Side chain choices in a minibinder against a Methylobacterium SGNH hydrolase-type protein

A surface that mixes charged groups with exposed aliphatic and aromatic side chains poses an awkward problem: a binder has to cover the greasy parts without stripping water from charges it cannot pair. The site here, on an SGNH hydrolase-type esterase domain-containing protein from Methylobacterium, was of that kind. All structures and binding outcomes below came from computation, and none was measured.

Target sequence: MIRAIHVGALVALCLLSPAQAQDAACDEADIAVATIPVPPQSATAYRRARAVGVTVGEAQDGDVVLLGDSLTQLWPAASVAETFGAKVLNLGVGSDRTQNVLWRLQDARYATLSPRTVFLMIGTNNLGYLDKVCAIREGVRQIVERIDALWRKPRLVVVGILPRGKKSAFRDADRIGFNRELENLLTRRGNAVMVDDTALRCADDHCPTFAPDMVHLTPEGYAVLGAAVRLRLEAAGAP

Starting minibinder, 71 residues: MTDEELKAAALEEFLEYNDQIEGLPPNPLYAVVELRRDRLLGLERTSAHVYLVFPDGSRRIVFVLSVVKPL

Computed backbone of the complex, before any changes:
């Protein structure tokens, strides 16, 4: 407990806004929210995570693994097959944030998988829970690090945080900044592609690609996402 | 959920989740739970941070539980 005598010009509280304000504003507690592995808070998400763990332990084959939250969990199987082909394990868990994915990847059963390709789409729930971009970025960095340790640096296909909210306005500057930093991380890692999400932007309060909550995708929305994924996979060449 | 309920829930979930954390100094003395509040876009997030306190006086964050609600 440092009790600086708050005498006169107490701009000490204002000194924490440097050129990279979001990153400079993240302290240890901000980072911890998105990085300490913890189970999901809801019983429904916890049961789904446990069921996914059983699926992982019983898997005979999983050339492509999908990691993420409800956007991944709810991806229609036919659209997944059209996008990624056969032998896909969908390990999406609704409501998951970065810290929850980190928690799941501690389960030793995940080490039994040998995916050539890992799809990762995570972070929108962190954004909705008011996590700072620097915290979400560190959470995803640790997920990528764990994926690489677990599965020997597989090919990564990454979607950042999709446009969300009416007129795609919910924390959109933060979302774009996060996605830019994520792309920088993937470029440095190599053997990775980042999917272009601009076709999912919605200029209106409602779009046919989004459910009424303007977060979840309709089947049309998944068709757009799948096409964007295929475009990046074709440009990068097949594994 | 009251502040005291959130702090209690965070500690209870930490204890249930796992009482072993790799790389910590041995023999933590006790846990402390601290709340933090953030506000953005008409929402309030309250986070309960669980710290372990060690004999040398240091502490380390080992668990975080958050809730978000409208203002």
């Amino acid at each position: 407990m440092i009790r600086a005598i708050h005498v006169g010009a107490l701009v000490a509280l204002c000194l924490l806004s440097p050129a990279q304000a979001q990153d400079a504003a993240c302290d240890e507690a901000d980072i911890a929210v998105a990085t300490i592995p913890v189970p999901p808070q809801s019983a429904t998400a916890y049961r789904r995570a446990r069921a996914v763990g059983v699926t992982v332990g019983e898997a005979q084959d999983g050339d492509v693994v999908l990691l993420g939250d409800s956007l991944t969990q709810l991806w229609p199987a036919a659209s997944v097959a059209e996008t990624f082909g056969a032998k896909v394990l969908n390990l999406g868990v609704g409501s998951d944030r970065t810290q929850n994915v980190l928690w799941r990847l501690q389960d030793a059963r995940y080490a039994t998988l040998s995916p050539r390709t890992v799809f990762l789409m995570i972070g929108t729930n962190n954004l909705g829970y008011l996590d700072k971009v620097c915290a979400i970025r560190e959470g995803v960095r640790q997920i990528v690090e764990r994926i690489d340790a677990l599965w020997r640096k597989p090919r990564l296909v990454v979607v950042g945080i999709l446009p969300r909210g009416k007129k795609s306005a919910f924390r959109d500057a933060d979302r774009i900044g996060f996605n830019r930093e994520l792309e920088n991380l993937l470029t440095r890692r190599g053997n990775a592609v980042m999917v272009d999400d601009t076709a999912l932007r919605c200029a209106d309060d409602h779009c046919p690609t989004f459910a009424p909550d303007m977060v979840h995708l309709t089947p049309e929305g998944y068709a757009v996402l799948g096409a964007a994924v295929r475009l990046r996979l074709e440009a990068a060449g097949a594994p | 959920m009251t502040d005291e309920e959130l702090k209690a829930a965070a500690l209870e979930e930490f204890l249930e989740y796992n009482d072993q954390i790799e790389g910590l100094p041995p023999n933590p003395l006790y846990a402390v739970v601290e709340l933090r509040r953030d506000r953005l876009l008409g929402l309030e997030r309250t986070s309960a941070h669980v710290y372990l306190v060690f004999p040398d006086g240091s502490r380390r964050i080992v668990f975080v539980l958050s809730v978000v609600k409208p203002l």

The starting design could not be placed reliably on the target. Each variant was made from the best design so far and compared with it.

1. I61F, in the binder's third strand, scored below the starting design. A branched aliphatic side chain became a larger, flat aromatic one. Neither version had a dependable pose, so no particular contact could be blamed.

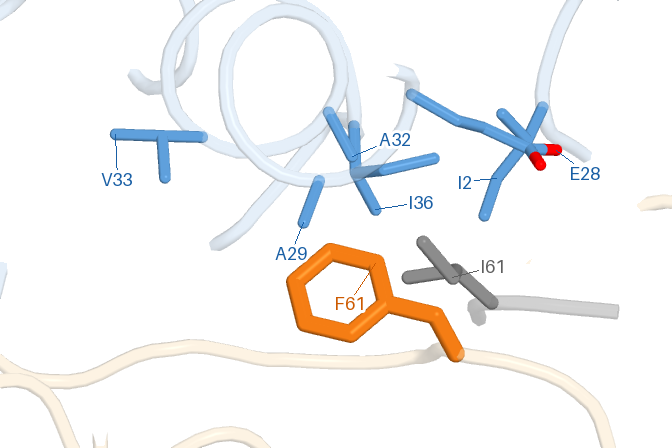
I61F near target Glu28, Ala29, Ala32, Val33 and Ile36, with the old side chain gray, the new one orange and target residues blue. Only one of the repeated predictions is pictured each time, with dashes for its possible hydrogen bonds; a bond that most other predictions lack is treated as absent in the text.

2. With R45I in the second strand and V64L in the third, predicted affinity fell. The pair removed a positive charge and added hydrocarbon at both positions. The binding mode stayed uncertain, and this design alone could not separate the two effects.

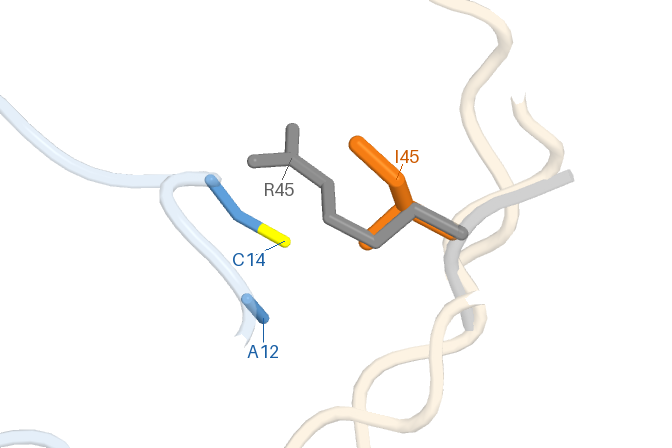
R45I near target Ala12 and Cys14, with the old binder laid onto the new pose.

3. V62K and L65N, both in the third strand, were disfavored by the calculation. Two hydrophobic side chains became polar. Asparagine generally suits strands poorly, which may have mattered, but there was no trustworthy interface to inspect.

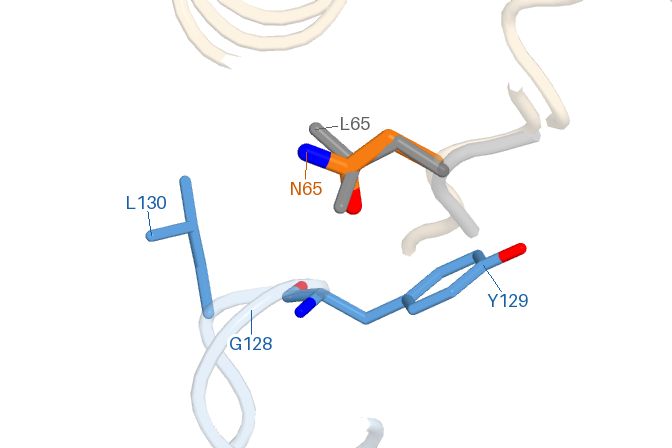
L65N near target Gly128, Tyr129 and Leu130, with the old binder superimposed on the new pose.

4. Combining V62I and V68M gave a poorer predicted binder. Both third-strand positions stayed hydrophobic and grew a little, yet the extra bulk did not settle the binder onto the target.

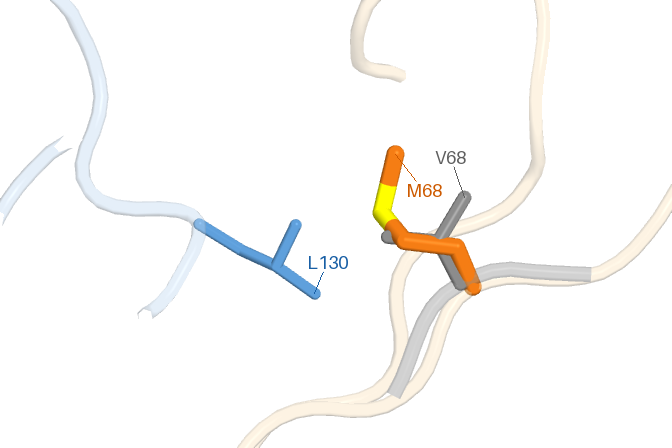
V68M beside target Leu130, with the old binder overlaid on the new pose.

5. L43A in the second strand and S66Q in the third left predicted affinity about the same. One mutation trimmed a hydrophobic side chain and the other lengthened a polar one. Placement remained unresolved, and the starting design was kept.

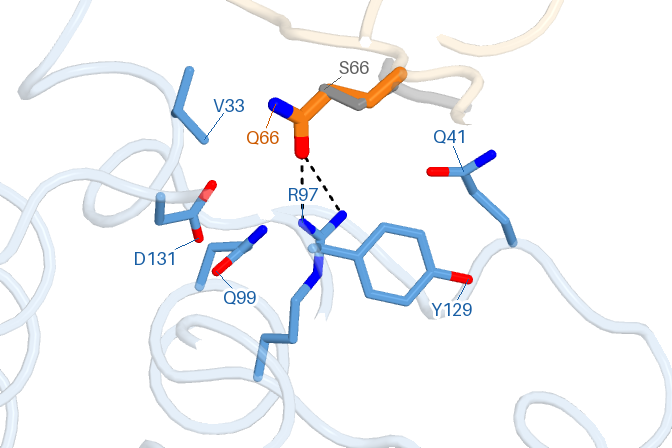
S66Q with target Val33, Gln41, Arg97, Gln99, Tyr129 and Asp131.

6. After R36E and L65Q, predicted affinity decreased. The former reversed a charge in the first strand, while the latter put an amide in place of a third-strand leucine. Without a credible pose, contacts offered no explanation.

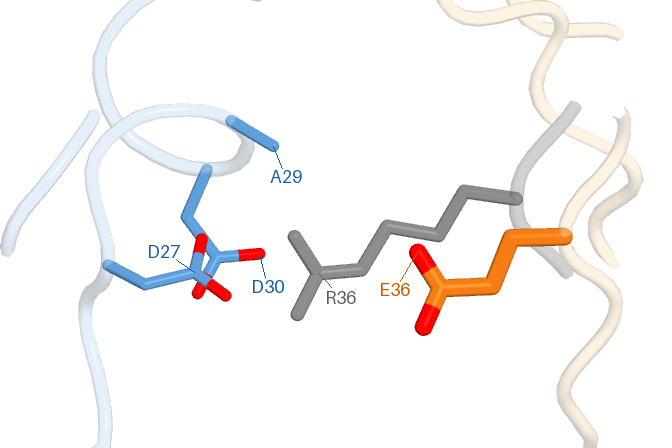
R36E with target Asp27, Ala29 and Asp30.

7. The design carrying R45G and F63K scored below the start. It lost an arginine from the second strand and an aromatic ring from the third. Glycine can also loosen a strand, though the uncertain complex left the cause open.

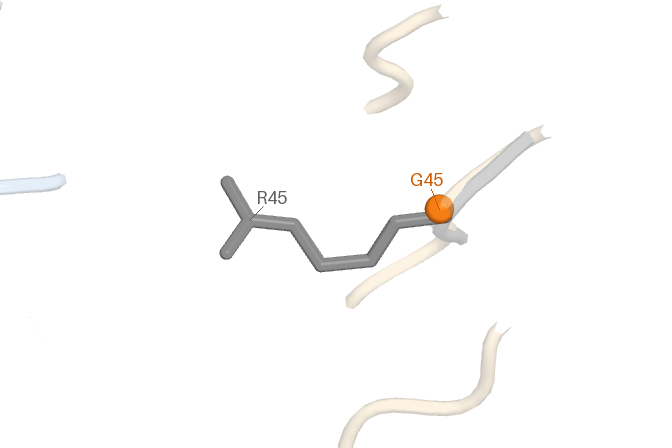
R45G, with the old binder laid onto the new pose and no target residue close enough to draw.

8. R36T and D38W together lowered predicted affinity. Two charged first-strand residues gave way to a small polar side chain and a bulky indole. Both are usually comfortable in strands, but no well-defined binding mode emerged.

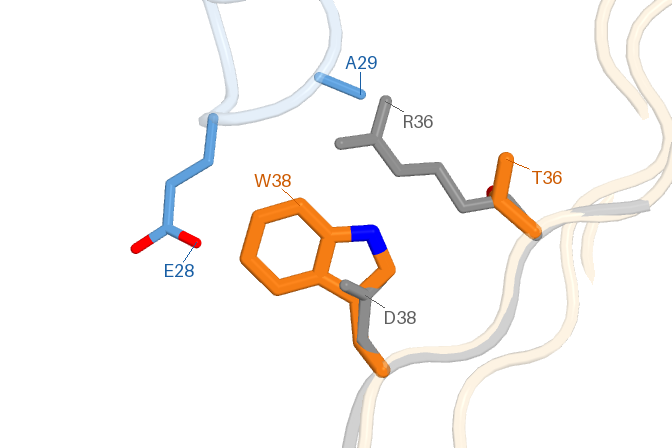
R36T and D38W near target Glu28 and Ala29, with the old binder superimposed on the new pose.

9. V64L on its own was disfavored by the calculation, so this part of design 2 was unfavorable even without R45I. Leucine is longer than valine and branches farther from the backbone, so shape or strand preference may have mattered. Neither pose was firm enough to check.

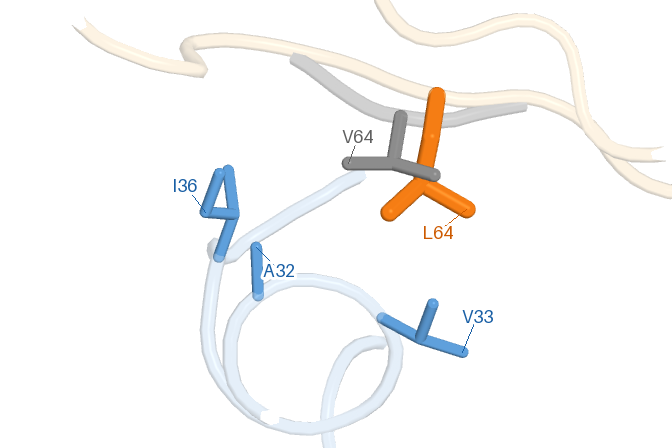
V64L with target Ala32, Val33 and Ile36.

10. F63L with V68W made a poorer predicted binder. The third strand lost an aromatic ring at one position and gained a larger one farther along. Again there were no reliable contacts to interpret.

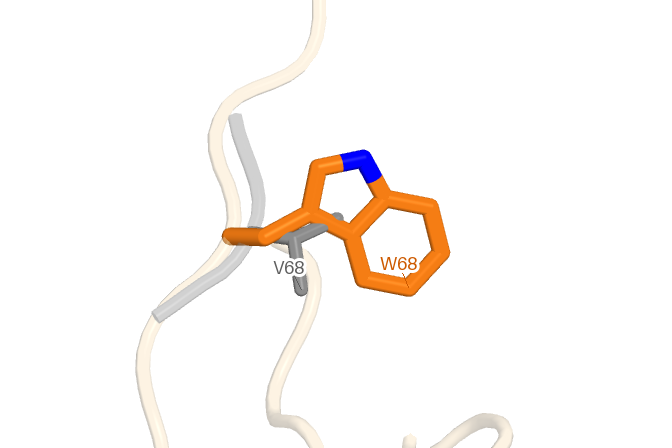
V68W, with the old binder overlaid on the new pose and no target residue within drawing range.

11. When R45L was made alone, predicted affinity fell. Leucine kept hydrocarbon bulk in the second strand but could offer neither a charge nor side chain hydrogen bonds. That suggested a role for the arginine's polar tip, although both poses were doubtful.

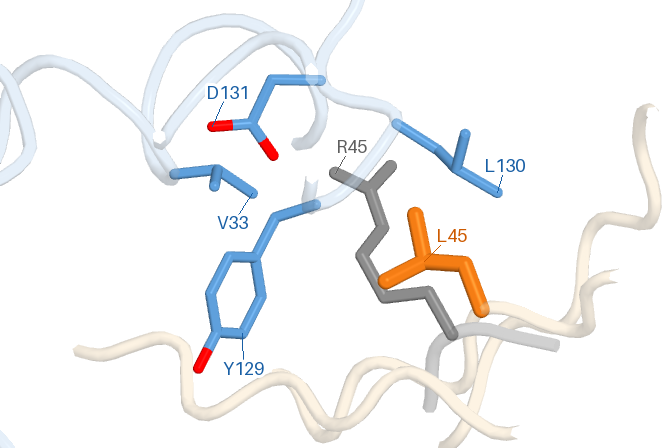
R45L with target Val33, Tyr129, Leu130 and Asp131.

12. Pairing R36E with R45G scored below the start, which was still the best design so far. Replacing arginines in the first and second strands made an already acidic binder more negative. Its position on the target remained unclear.

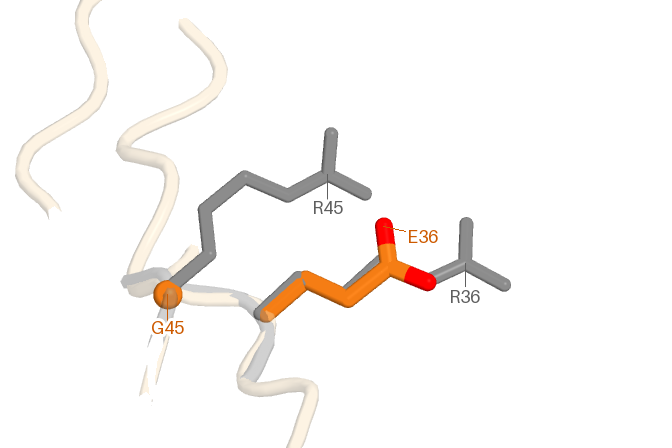
R45G and R36E, with the old binder laid onto the new pose and no target residue near enough to show.

13. V62A scored about level with the start. This variant could be placed on the target, with the shortened third-strand side chain just grazing target Ile36. So marginal a contact probably contributed little, and the mutation was not carried forward.

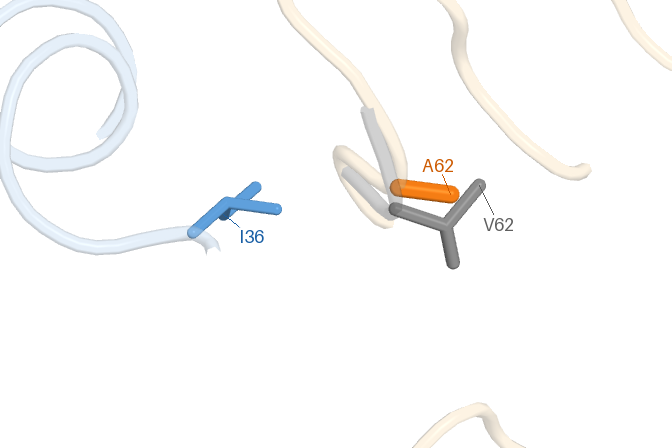
V62A beside target Ile36.

14. L41A, in the loop between the first two strands, was favored by the calculation and became part of the best design so far. Whereas the leucine version had no settled pose, binder Ala41 rested against target Phe170. A plausible reading is that a methyl group let the loop approach the aromatic ring where leucine was too bulky.

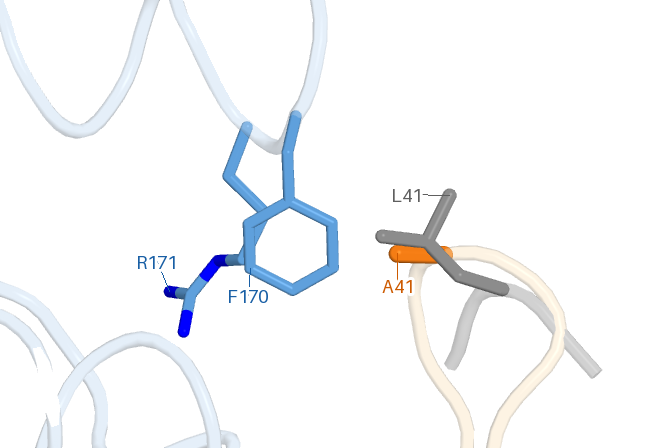
L41A with target Phe170 and Arg171.

15. With R45E added to the Ala41 design, predicted affinity fell sharply. Binder Arg45, in the second strand, had formed a salt bridge with target Asp131, donated a hydrogen bond to the backbone of Tyr129 and lain against Leu130. With glutamate, the binder could no longer be placed reliably. A carboxylate cannot donate that hydrogen bond and would probably repel Asp131. Losing the polar contacts would also fit the earlier results with leucine, isoleucine and glycine here. Arg45 was retained.

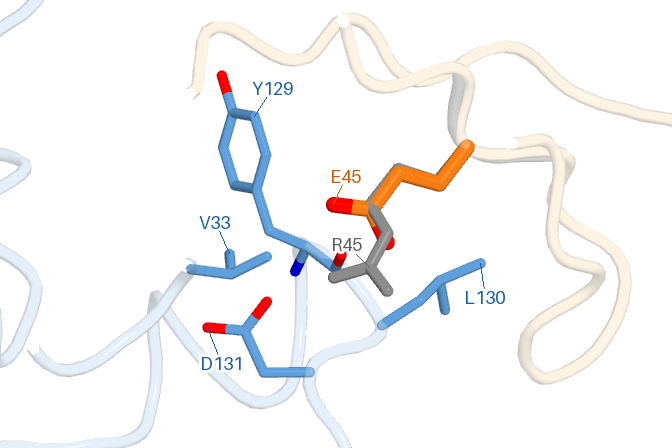
R45E with target Val33, Tyr129, Leu130 and Asp131, the variant laid onto the earlier design's pose.

16. Q20Y in a loop and D38R in the first strand produced a far better predicted binder, and both were carried forward. Binder Asp38 had only brushed target Leu130. Arg38 formed a salt bridge with target Asp23, hydrogen bonded to the Leu130 backbone and packed against Lys132, although it also came close to the like charge of Arg171. Binder Gln20 had made a backbone hydrogen bond to target Gln106, a residue that Tyr20 scarcely reached. Elsewhere, binder Arg45 and Ser66 gained packing against target Tyr129. The contacts pointed to the long, positive Arg38 as the likelier contributor, but neither mutation was tested alone.

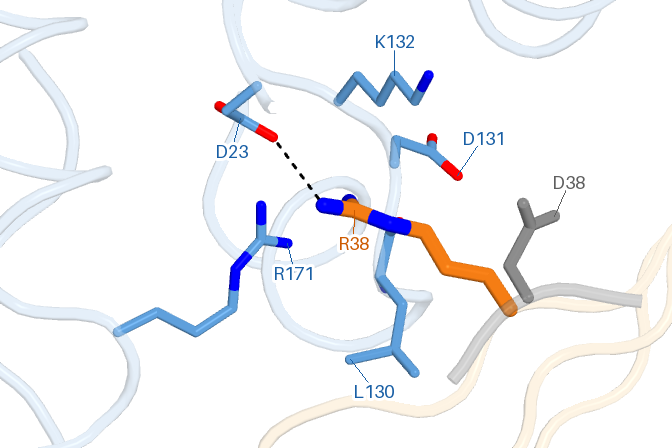
D38R with target Asp23, Leu130, Asp131, Lys132 and Arg171.

17. On adding D19P and L65K, predicted affinity increased, and both mutations were kept. Loop position 19 made no lasting target contact as either aspartate or proline. In the third strand, Leu65 had packed against target Gln41, while Lys65 only skimmed it. Binder Tyr17, in the first helix, meanwhile exchanged its packing on target Tyr46 for packing on Trp103. The mutated residues' own contacts did not explain the gain. Proline may have stiffened the loop, or a less negative binder may have suited the site's acidic residues, but the two mutations were not separated.

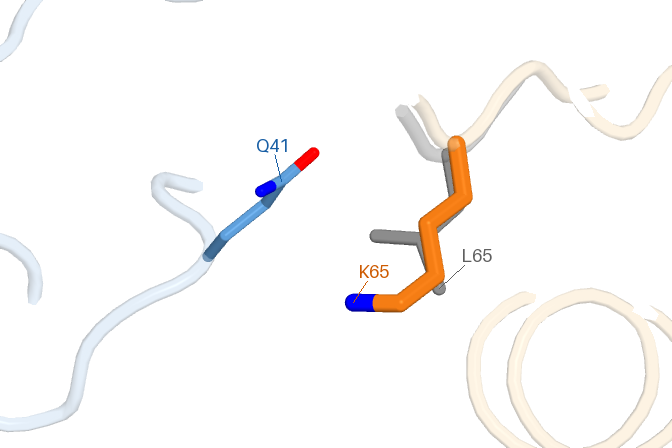
L65K beside target Gln41.

Design 17 was the best overall, carrying D19P, Q20Y, D38R, L41A and L65K. It scored far above the start, and its interface was predicted with confidence.

Final sequence: MTDEELKAAALEEFLEYNPYIEGLPPNPLYAVVELRRRRLAGLERTSAHVYLVFPDGSRRIVFVKSVVKPL

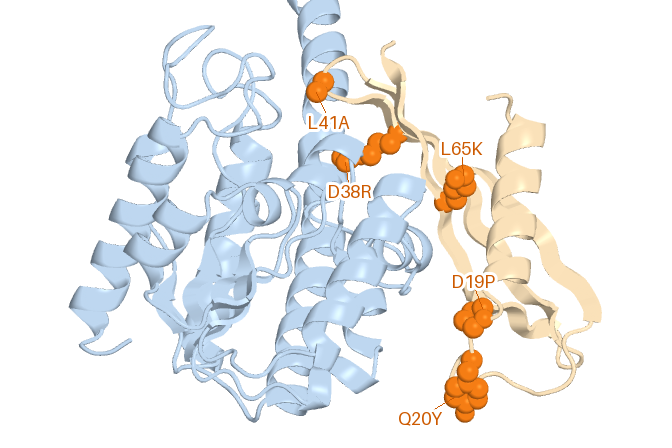
The whole final complex, with the target pale blue, the binder pale orange and side chains that differ from the start as orange spheres.

Against this target, the predictions favored arginines placed to meet aspartates. Binder Arg45 paired with target Asp131 and Arg38 with Asp23, each also hydrogen bonding to the target backbone, while Arg36 bridged to Asp27 and Asp30. The evidence was strongest for position 45, since positions 36 and 38 were only changed alongside other mutations.

The modelled interface also relied on closely fitting nonpolar side chains. Binder Leu40, Leu43 and a small residue at 41 covered the patch around target Leu130 and Phe170. Binder Ile61, Phe63 and Val64 lay along the target stretch from Glu28 to Val38, with binder His49 against Ala29. Binder Ser66 and Val68 met target Tyr129, and binder Tyr17 combined packing on target Pro39 and Trp103 with a hydrogen bond to the Pro37 backbone.

The calculations argued against replacing binder Arg45, especially with an acid, and against leucine in place of alanine at 41. Enlarging Ile61 to phenylalanine or Val64 to leucine was also disfavored, though only tested in a design whose pose was uncertain. Overall, they favored long positive side chains facing the target's carboxylates and compact hydrophobic ones at positions 41, 61 and 64.